# Shaping an antibody against a plant lipid transfer protein

The target was non-specific lipid transfer protein GPI-anchored 29 from Arabidopsis thaliana. The site spanned several helices and an adjoining loop, and the binder was an antibody Fv.

Target sequence: ASDCDTLVITLFPCLPFISIGGTADTPTASCCSSLKNILDTKPICLCEGLKKAPLGIKLNVTKSATLPVACKLNAPPVSACDSLPPASPPTANGQAPVWGSGWAPAPSPS

Starting binder: VH: EVTLKESGPALVKPTQTLTLTCTFSGFSLSTDFVGVGWIRQPPGKALEWLANINYRDIKYYNPSLKNRLTISKDTSKNQVVLTMTNMDPVDTATYYCARLNSRIADVWGQGTMVTVSS VL: DIQMTQSPSSLSASVGDRVTITCLASEDIKMALAWYQQKPGKAPKLLIYAAIYLYSGVPSRFSGSGSGTDYTLTISSLQPEDFATYYCQQIFTSSTTFGGGTKVEIK

This is the structural model for those sequences.
Amino acid sequence: ASDCDTLVITLFPCLPFISIGGTADTPTASCCSSLKNILDTKPICLCEGLKKAPLGIKLNVTKSATLPVACKLNAPPVSACDSLPPASPPTANGQAPVWGSGWAPAPSPS
Amino acid sequence: EVTLKESGPALVKPTQTLTLTCTFSGFSLSTDFVGVGWIRQPPGKALEWLANINYRDIKYYNPSLKNRLTISKDTSKNQVVLTMTNMDPVDTATYYCARLNSRIADVWGQGTMVTVSS
Amino acid sequence: DIQMTQSPSSLSASVGDRVTITCLASEDIKMALAWYQQKPGKAPKLLIYAAIYLYSGVPSRFSGSGSGTDYTLTISSLQPEDFATYYCQQIFTSSTTFGGGTKVEIK
């Protein structure tokens, strides 16, 4: 629980890309490395970070939704954050990753 | 309108325990996603962070002050309390409380001067 | 702990000057930096958060920049009310730290 706040702060370099009025057309390497770390460590914290911008900064919905793709990272769509509580029954399919405690990346490359 | 005000003794003897109370209004530690922090400033010197407490009752302390600090909140009274043990003359400073938004002190109290001397 | 080295420790400037203050972090703080202004006998006031965002009510002559370890506060045209001490603060770790401060004095 306490780790989400610390992890979300590491996304501050993403704000020029995802904030309304932001000047960046693509996310920086610093932004994308932080996003990768969140996805590898506690991916549900990404959902919390994208919904709770600091000090009333308004986020661009379109750019926020595309952030993982813009960083070339494998994650569920941001819109799925609201529909996948941790207690949801798992789907039987081994399909694309979904948000929540059960999220897992695609199998490791060989 | 958000306000914070520090209260406590102006004079403390060496080895005594300092207890400071931050009374705030215009926000709630039970319903808002914010925190309260304590920062001190010795006369003519830089700001030094002391301790934070947030709406989830998660507490953080300045490690250089080790086990001298305790922070707690009473959300029904809109108060945060800081206790600092074993006071020494080097602890003479103005003590501030501030509202924290993502660890950022966006509103500060006026501060209270605490002098530690015999 | 992350150390914040703020420079210069003081400077003298005239009204209308462009003023630049720097903070150097001992490690990458991912733009988790705030800038504060403090006038004598008063509490600090927040100017800049997340390294680059202007807090509500702060004049547009103030701006923040930087990334990684190097951060800058700029006052584009110094005004009489801007003579104060300025502090940076990293908030990247839960053990937050302030810079040593920069006193901006009238020349």

All structures and outcomes here were predicted rather than measured, and real binding may differ. Binder residues are marked HC (heavy chain) or LC (light chain) and numbered sequentially along each chain; unmarked residues are the target's. Each variant was built on the template, the best design so far.

## Around I9, K52 and L55

The first variant paired HC N101Q with LC I91V, at positions touching L55 and I9 respectively. My read on the prediction: probably no real difference, so the template stayed. The glutamine still lay against L55, while the valine only grazed I9.

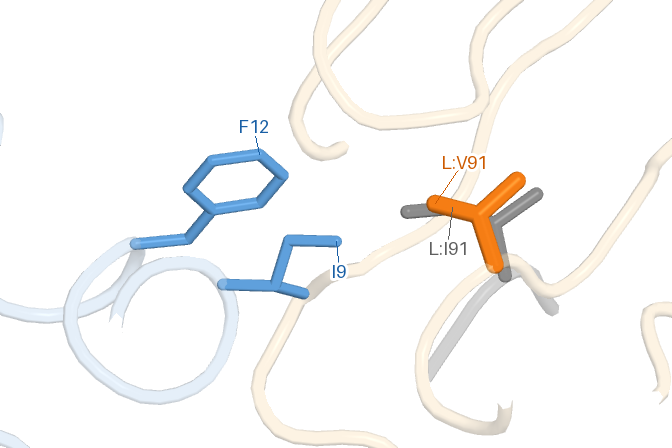
LC I91V beside I9 and F12, with the old side chain gray, the new one orange and target residues blue. Here and below, any dashes link polar atoms that lie close in one sampled model; a bond that most other predictions lack is treated as absent in the text.

HC D32Y and HC G35A replaced two residues with no lasting target contact. Carrying both, the modelled complex appeared slightly more stable, and this became the template. The tyrosine reached E48 and K52 while the alanine stayed out of contact, suggesting useful new packing, though the pair was tested together.

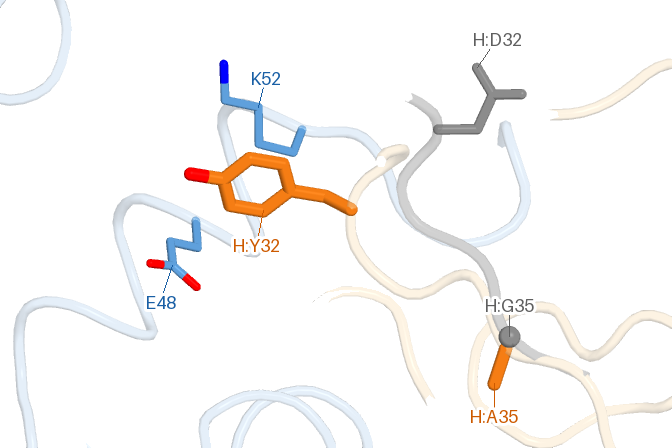
HC D32Y and HC G35A with E48 and K52, the old binder overlaid on the new pose.

HC S102G and LC F92L altered residues resting on L55 and T10 respectively. Within the binder, these changes left predicted affinity about the same and were not kept. The glycine skimmed I9 and P54, and the leucine still met T10, which apparently needed no aromatic partner.

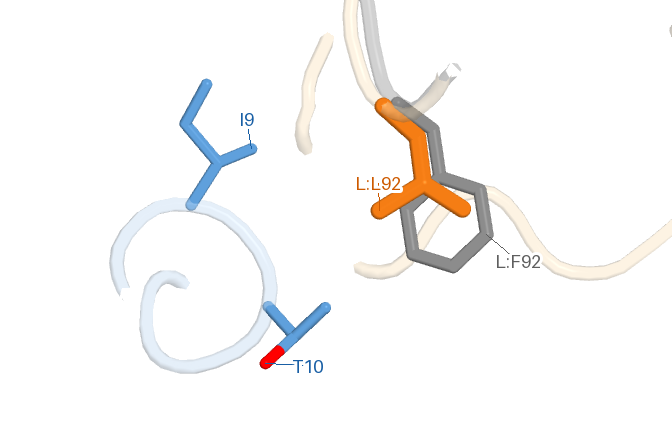
LC F92L beside I9 and T10.

LC I91V returned alone, shortening an isoleucine that now touched I9 and F12. Its computed annotation: slightly affinity-enhancing, so it joined the template. The valine only brushed I9, and the contacts did not explain the gain.

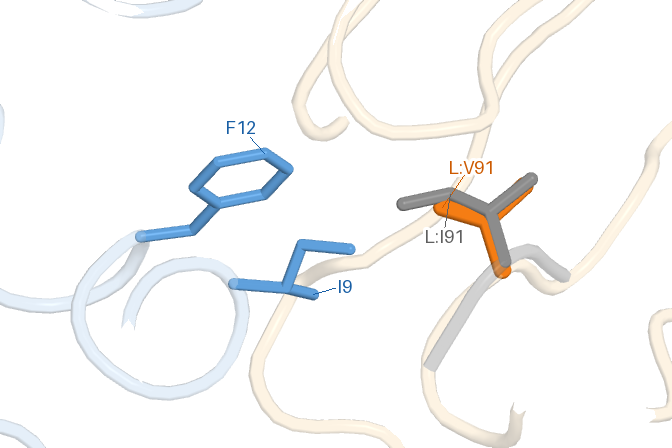
LC I91V near I9 and F12.

## The surface around F12 and L15

LC A32L and LC V91L enlarged the alanine on F12 and the valine near I9. Seemingly, this variant's predicted affinity was far lower than the template's. Both leucines pressed on I9, and LC L32 also met T10 and F12. Together they may have crowded the helix and shifted the binder.

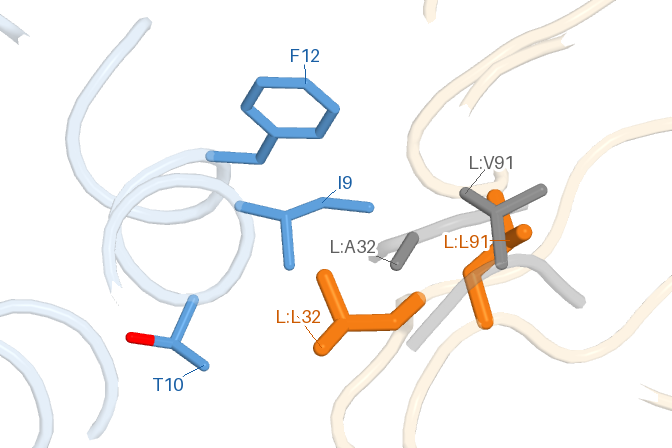
LC A32L and LC V91L with I9, T10 and F12.

LC Y53S removed a ring that leaned on L15 and hydrogen-bonded to S19. On this mutation, predicted binding suffered. The serine hardly reached L15, so lost hydrophobic cover was a likely cause.

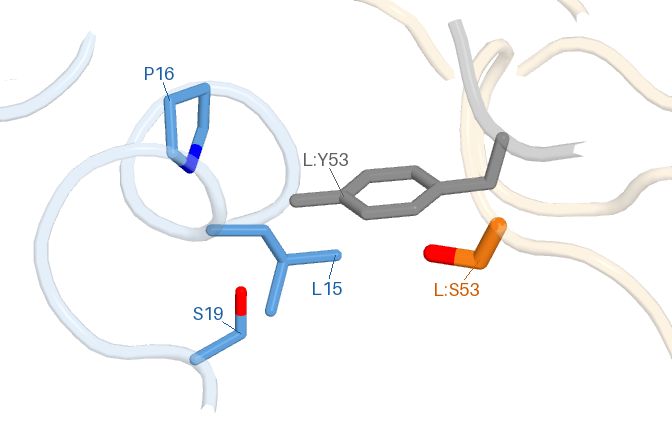
LC Y53S beside L15, P16 and S19.

HC F33K replaced a ring nestled among C4, D5, V8, E48, G49, K52 and P54, while LC A50F enlarged an alanine on F12. My read on the prediction: probably a large loss in affinity. The lysine kept only glancing contacts, whereas the new phenylalanine spread across F12, L15, P54, L55 and I57. Lost HC packing, LC crowding or both could have been responsible.

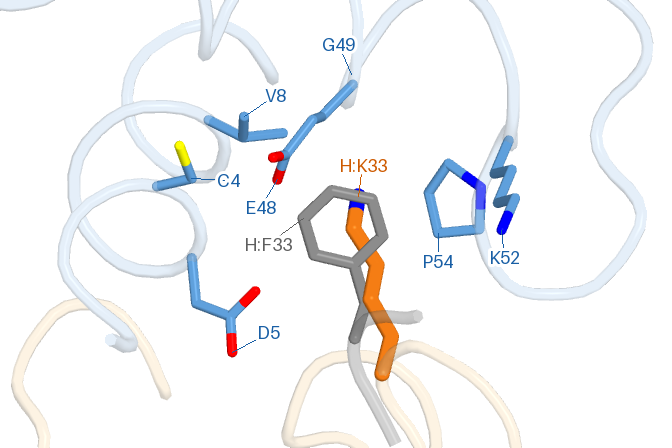
HC F33K among C4, D5, V8, E48, G49, K52 and P54.

## The L55 backbone and the target's serines

HC N101L changed an asparagine that by now both touched L55 and hydrogen-bonded to its backbone. Carrying it, the modelled complex appeared less stable than the template. Leucine kept the packing, but its side chain cannot hydrogen-bond, which probably mattered here.

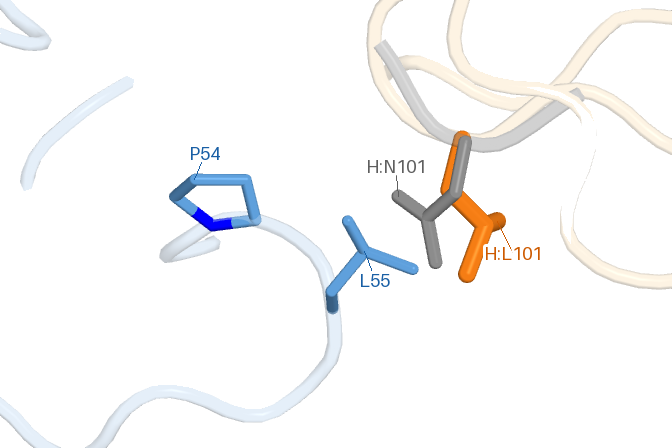
HC N101L beside P54 and L55.

LC K30T shortened a lysine that lay across P13 and hydrogen-bonded to S33, S34 and the backbone of S30. Within the binder, this change decreased predicted affinity. Threonine kept only P13, presumably lacking the reach to bond with the serines.

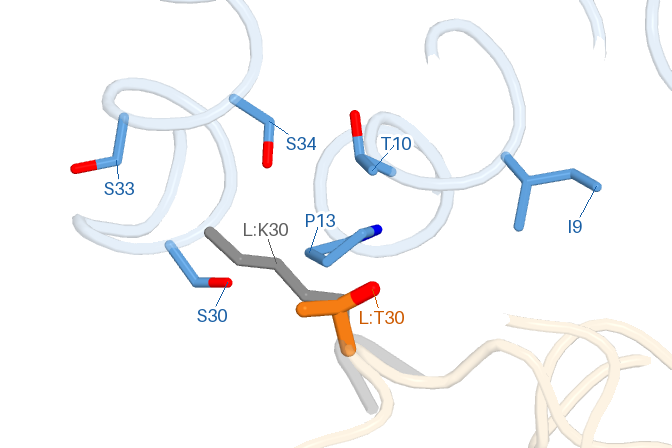
LC K30T with P13, S30, S33 and S34.

## The heavy chain around E48 and K52

HC Y32D removed the ring on E48 and K52, while HC S102Y enlarged a serine touching I9 and L55. The pair's computed annotation: affinity-neutral, leaving the template unchanged. The aspartate lost touch with the target, but the new tyrosine met D5, V8, I9, K52 and P54 and bonded to the K52 backbone. A loss and a gain may have cancelled.

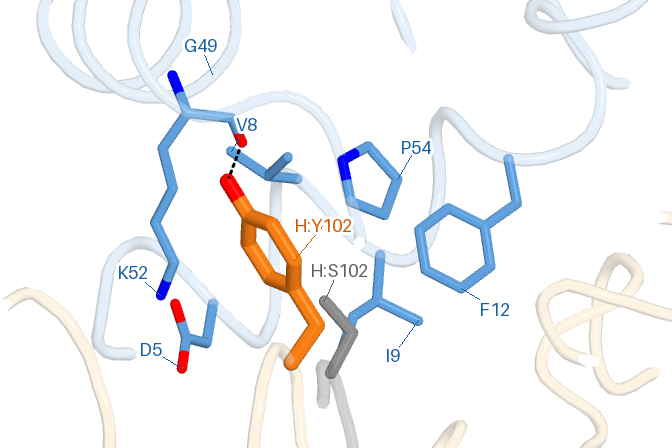
HC S102Y among D5, V8, I9, K52 and P54.

Next, HC S102Y alone replaced that serine on I9 and L55. Seemingly, this variant's predicted affinity was higher, and it became the template. The tyrosine settled against V8, I9, F12, K52, A53 and P54 and hydrogen-bonded to the K52 backbone, likely filling a hollow between helix and loop. Comparison with the previous variant also favored tyrosine over aspartate at HC 32.

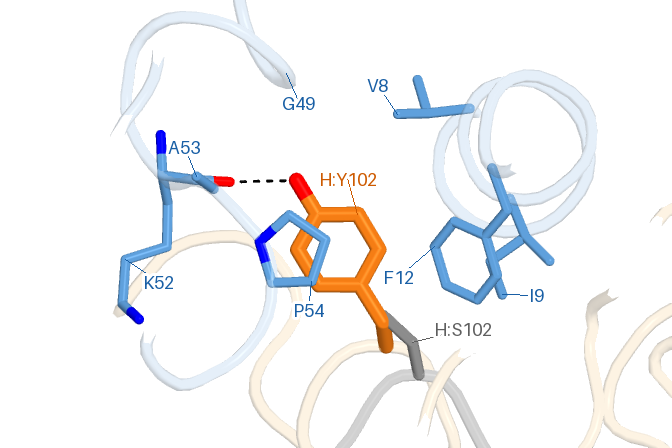
HC S102Y among V8, I9, F12, K52, A53 and P54.

HC D57G changed a residue with no persistent target contact, and HC N101D put a charge where asparagine bonded to L55. As for this pair, predicted binding improved slightly, and both were carried forward. HC D101 kept the L55 packing and backbone bond and added a salt bridge to K52. That was a plausible source of the gain, though neither mutation was tested alone.

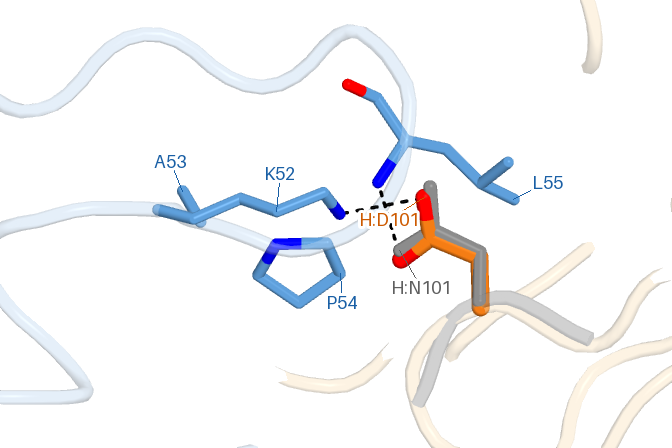
HC N101D beside K52, A53, P54 and L55.

HC R56S replaced an arginine salt-bridged to E48, and HC D101R reversed the charge facing K52 and L55. My read on the prediction: probably a loss in affinity. The serine fell out of contact, and the new arginine merely rested on L55. Both salt bridges and that position's backbone bond were gone, and a positive charge near K52 may have added repulsion.

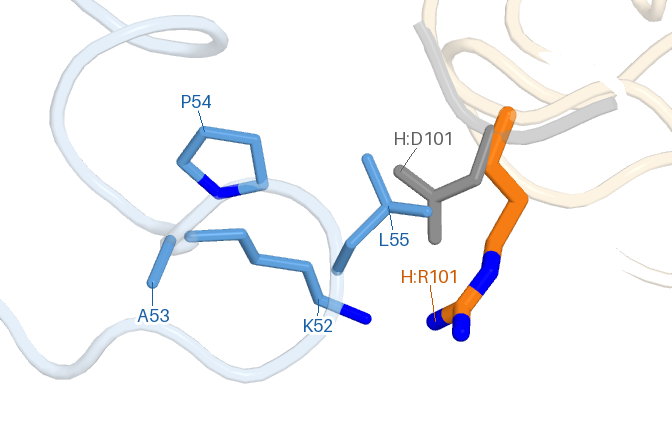
HC D101R beside K52, A53, P54 and L55.

HC R56H changed the same partner of E48, while LC F92S removed the ring on T10. Carrying both, the modelled complex appeared about as stable as the template, which stayed. Histidine hydrogen-bonded to E48, perhaps standing in for the salt bridge, and the serine lightly touched T6 and I9.

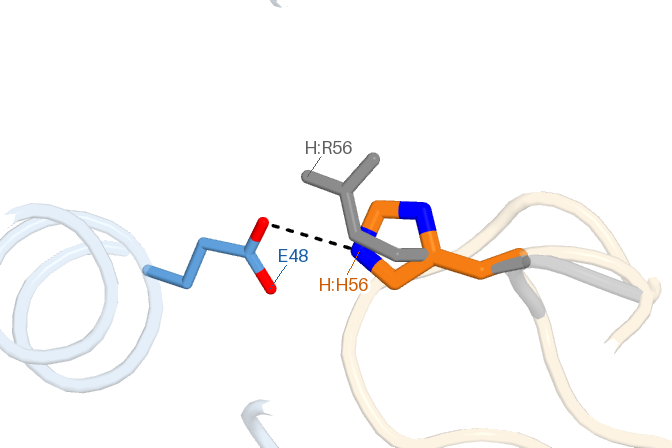
HC R56H beside E48.

HC Y102D replaced the ring between helix and loop, and LC K30T the lysine on P13 and the serines. Within the binder, these changes greatly decreased predicted affinity. The aspartate salt-bridged to K52 but packed against only F12 and P54, and the threonine made no hydrogen bonds. LC K30T had already hurt alone; the larger drop suggested that a charge could not replace the ring.

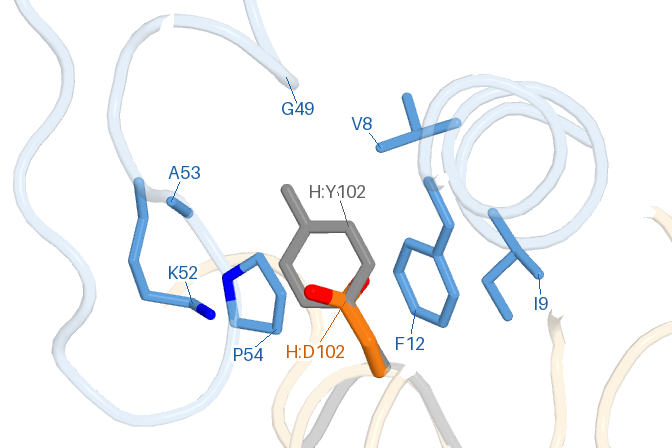
HC Y102D among V8, I9, F12, K52 and P54.

## The patch of L15, L55 and I57

HC D106I changed an aspartate on L55. LC Y49W enlarged a framework tyrosine that touched L55 and I57 and bonded to the G56 backbone. The pair's computed annotation: affinity-neutral, so neither was kept. Isoleucine stayed on L55, while tryptophan added L15 and P54 but lost the hydrogen bond, possibly an even trade.

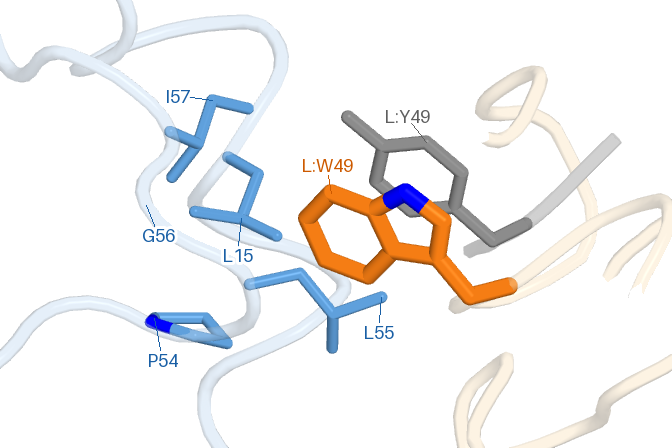
LC Y49W with L15, P54, L55, G56 and I57.

LC Y53I replaced a tyrosine now lying on L15 and I57. Seemingly, predicted affinity was about the same, and the template stayed. Isoleucine held both contacts. Set beside the earlier serine, this suggested that hydrophobic bulk mattered more than a hydroxyl.

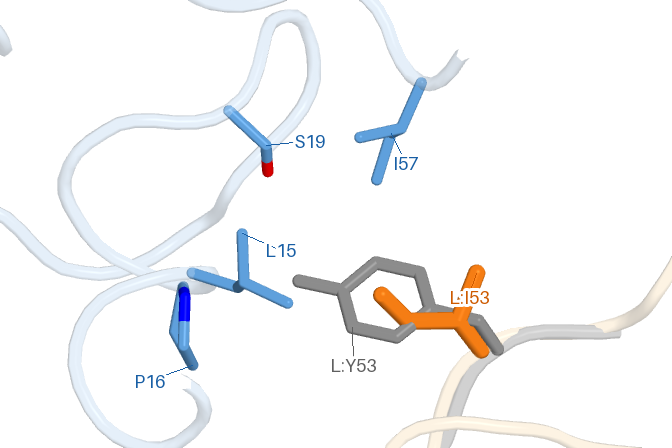
LC Y53I beside L15, P16, S19 and I57.

## What the target wants from a binder

The best design carried HC D32Y, HC G35A, HC D57G, HC N101D, HC S102Y and LC I91V. It was predicted to bind far better than the start, with a confidently modelled interface.

Final binder: VH: EVTLKESGPALVKPTQTLTLTCTFSGFSLSTYFVAVGWIRQPPGKALEWLANINYRGIKYYNPSLKNRLTISKDTSKNQVVLTMTNMDPVDTATYYCARLDYRIADVWGQGTMVTVSS VL: DIQMTQSPSSLSASVGDRVTITCLASEDIKMALAWYQQKPGKAPKLLIYAAIYLYSGVPSRFSGSGSGTDYTLTISSLQPEDFATYYCQQVFTSSTTFGGGTKVEIK

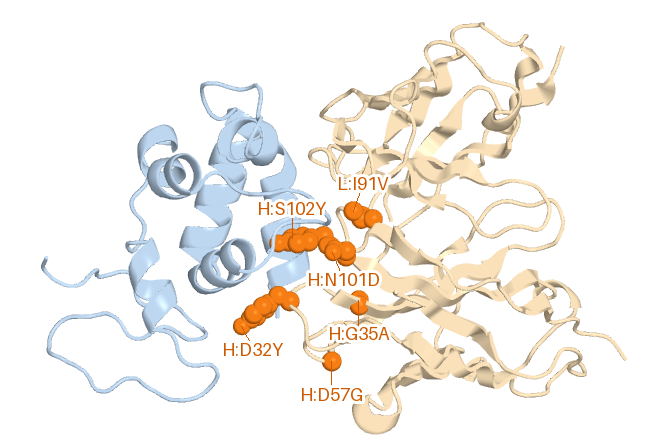
The whole final complex, with the target pale blue, the binder pale orange and side chains that differ from the start as orange spheres.

The predictions favored aromatic rings around the target's first helix and the stretch from E48 to P54. Tyrosine at HC 102 had the clearest support, followed by tyrosine at HC 32. HC F33 packed broadly too, although it was never changed alone.

Around those rings, they favored well-placed polar groups: aspartate or asparagine at HC 101 for the L55 backbone, with aspartate also pairing with K52, and a long lysine at LC 30 for the serines. Arginine or histidine at HC 56 could partner E48. LC 53 did best with a sizeable side chain covering L15, either tyrosine or isoleucine, while LC 92 seemed tolerant.

The predictions argued against leucine at HC 101 and against threonine at LC 30 or serine at LC 53. On the weaker evidence of paired mutations, they also disfavored charges in place of the HC rings, arginine at HC 101, and extra bulk at LC 32, LC 50 and LC 91, where small side chains appeared to leave room for I9 and F12.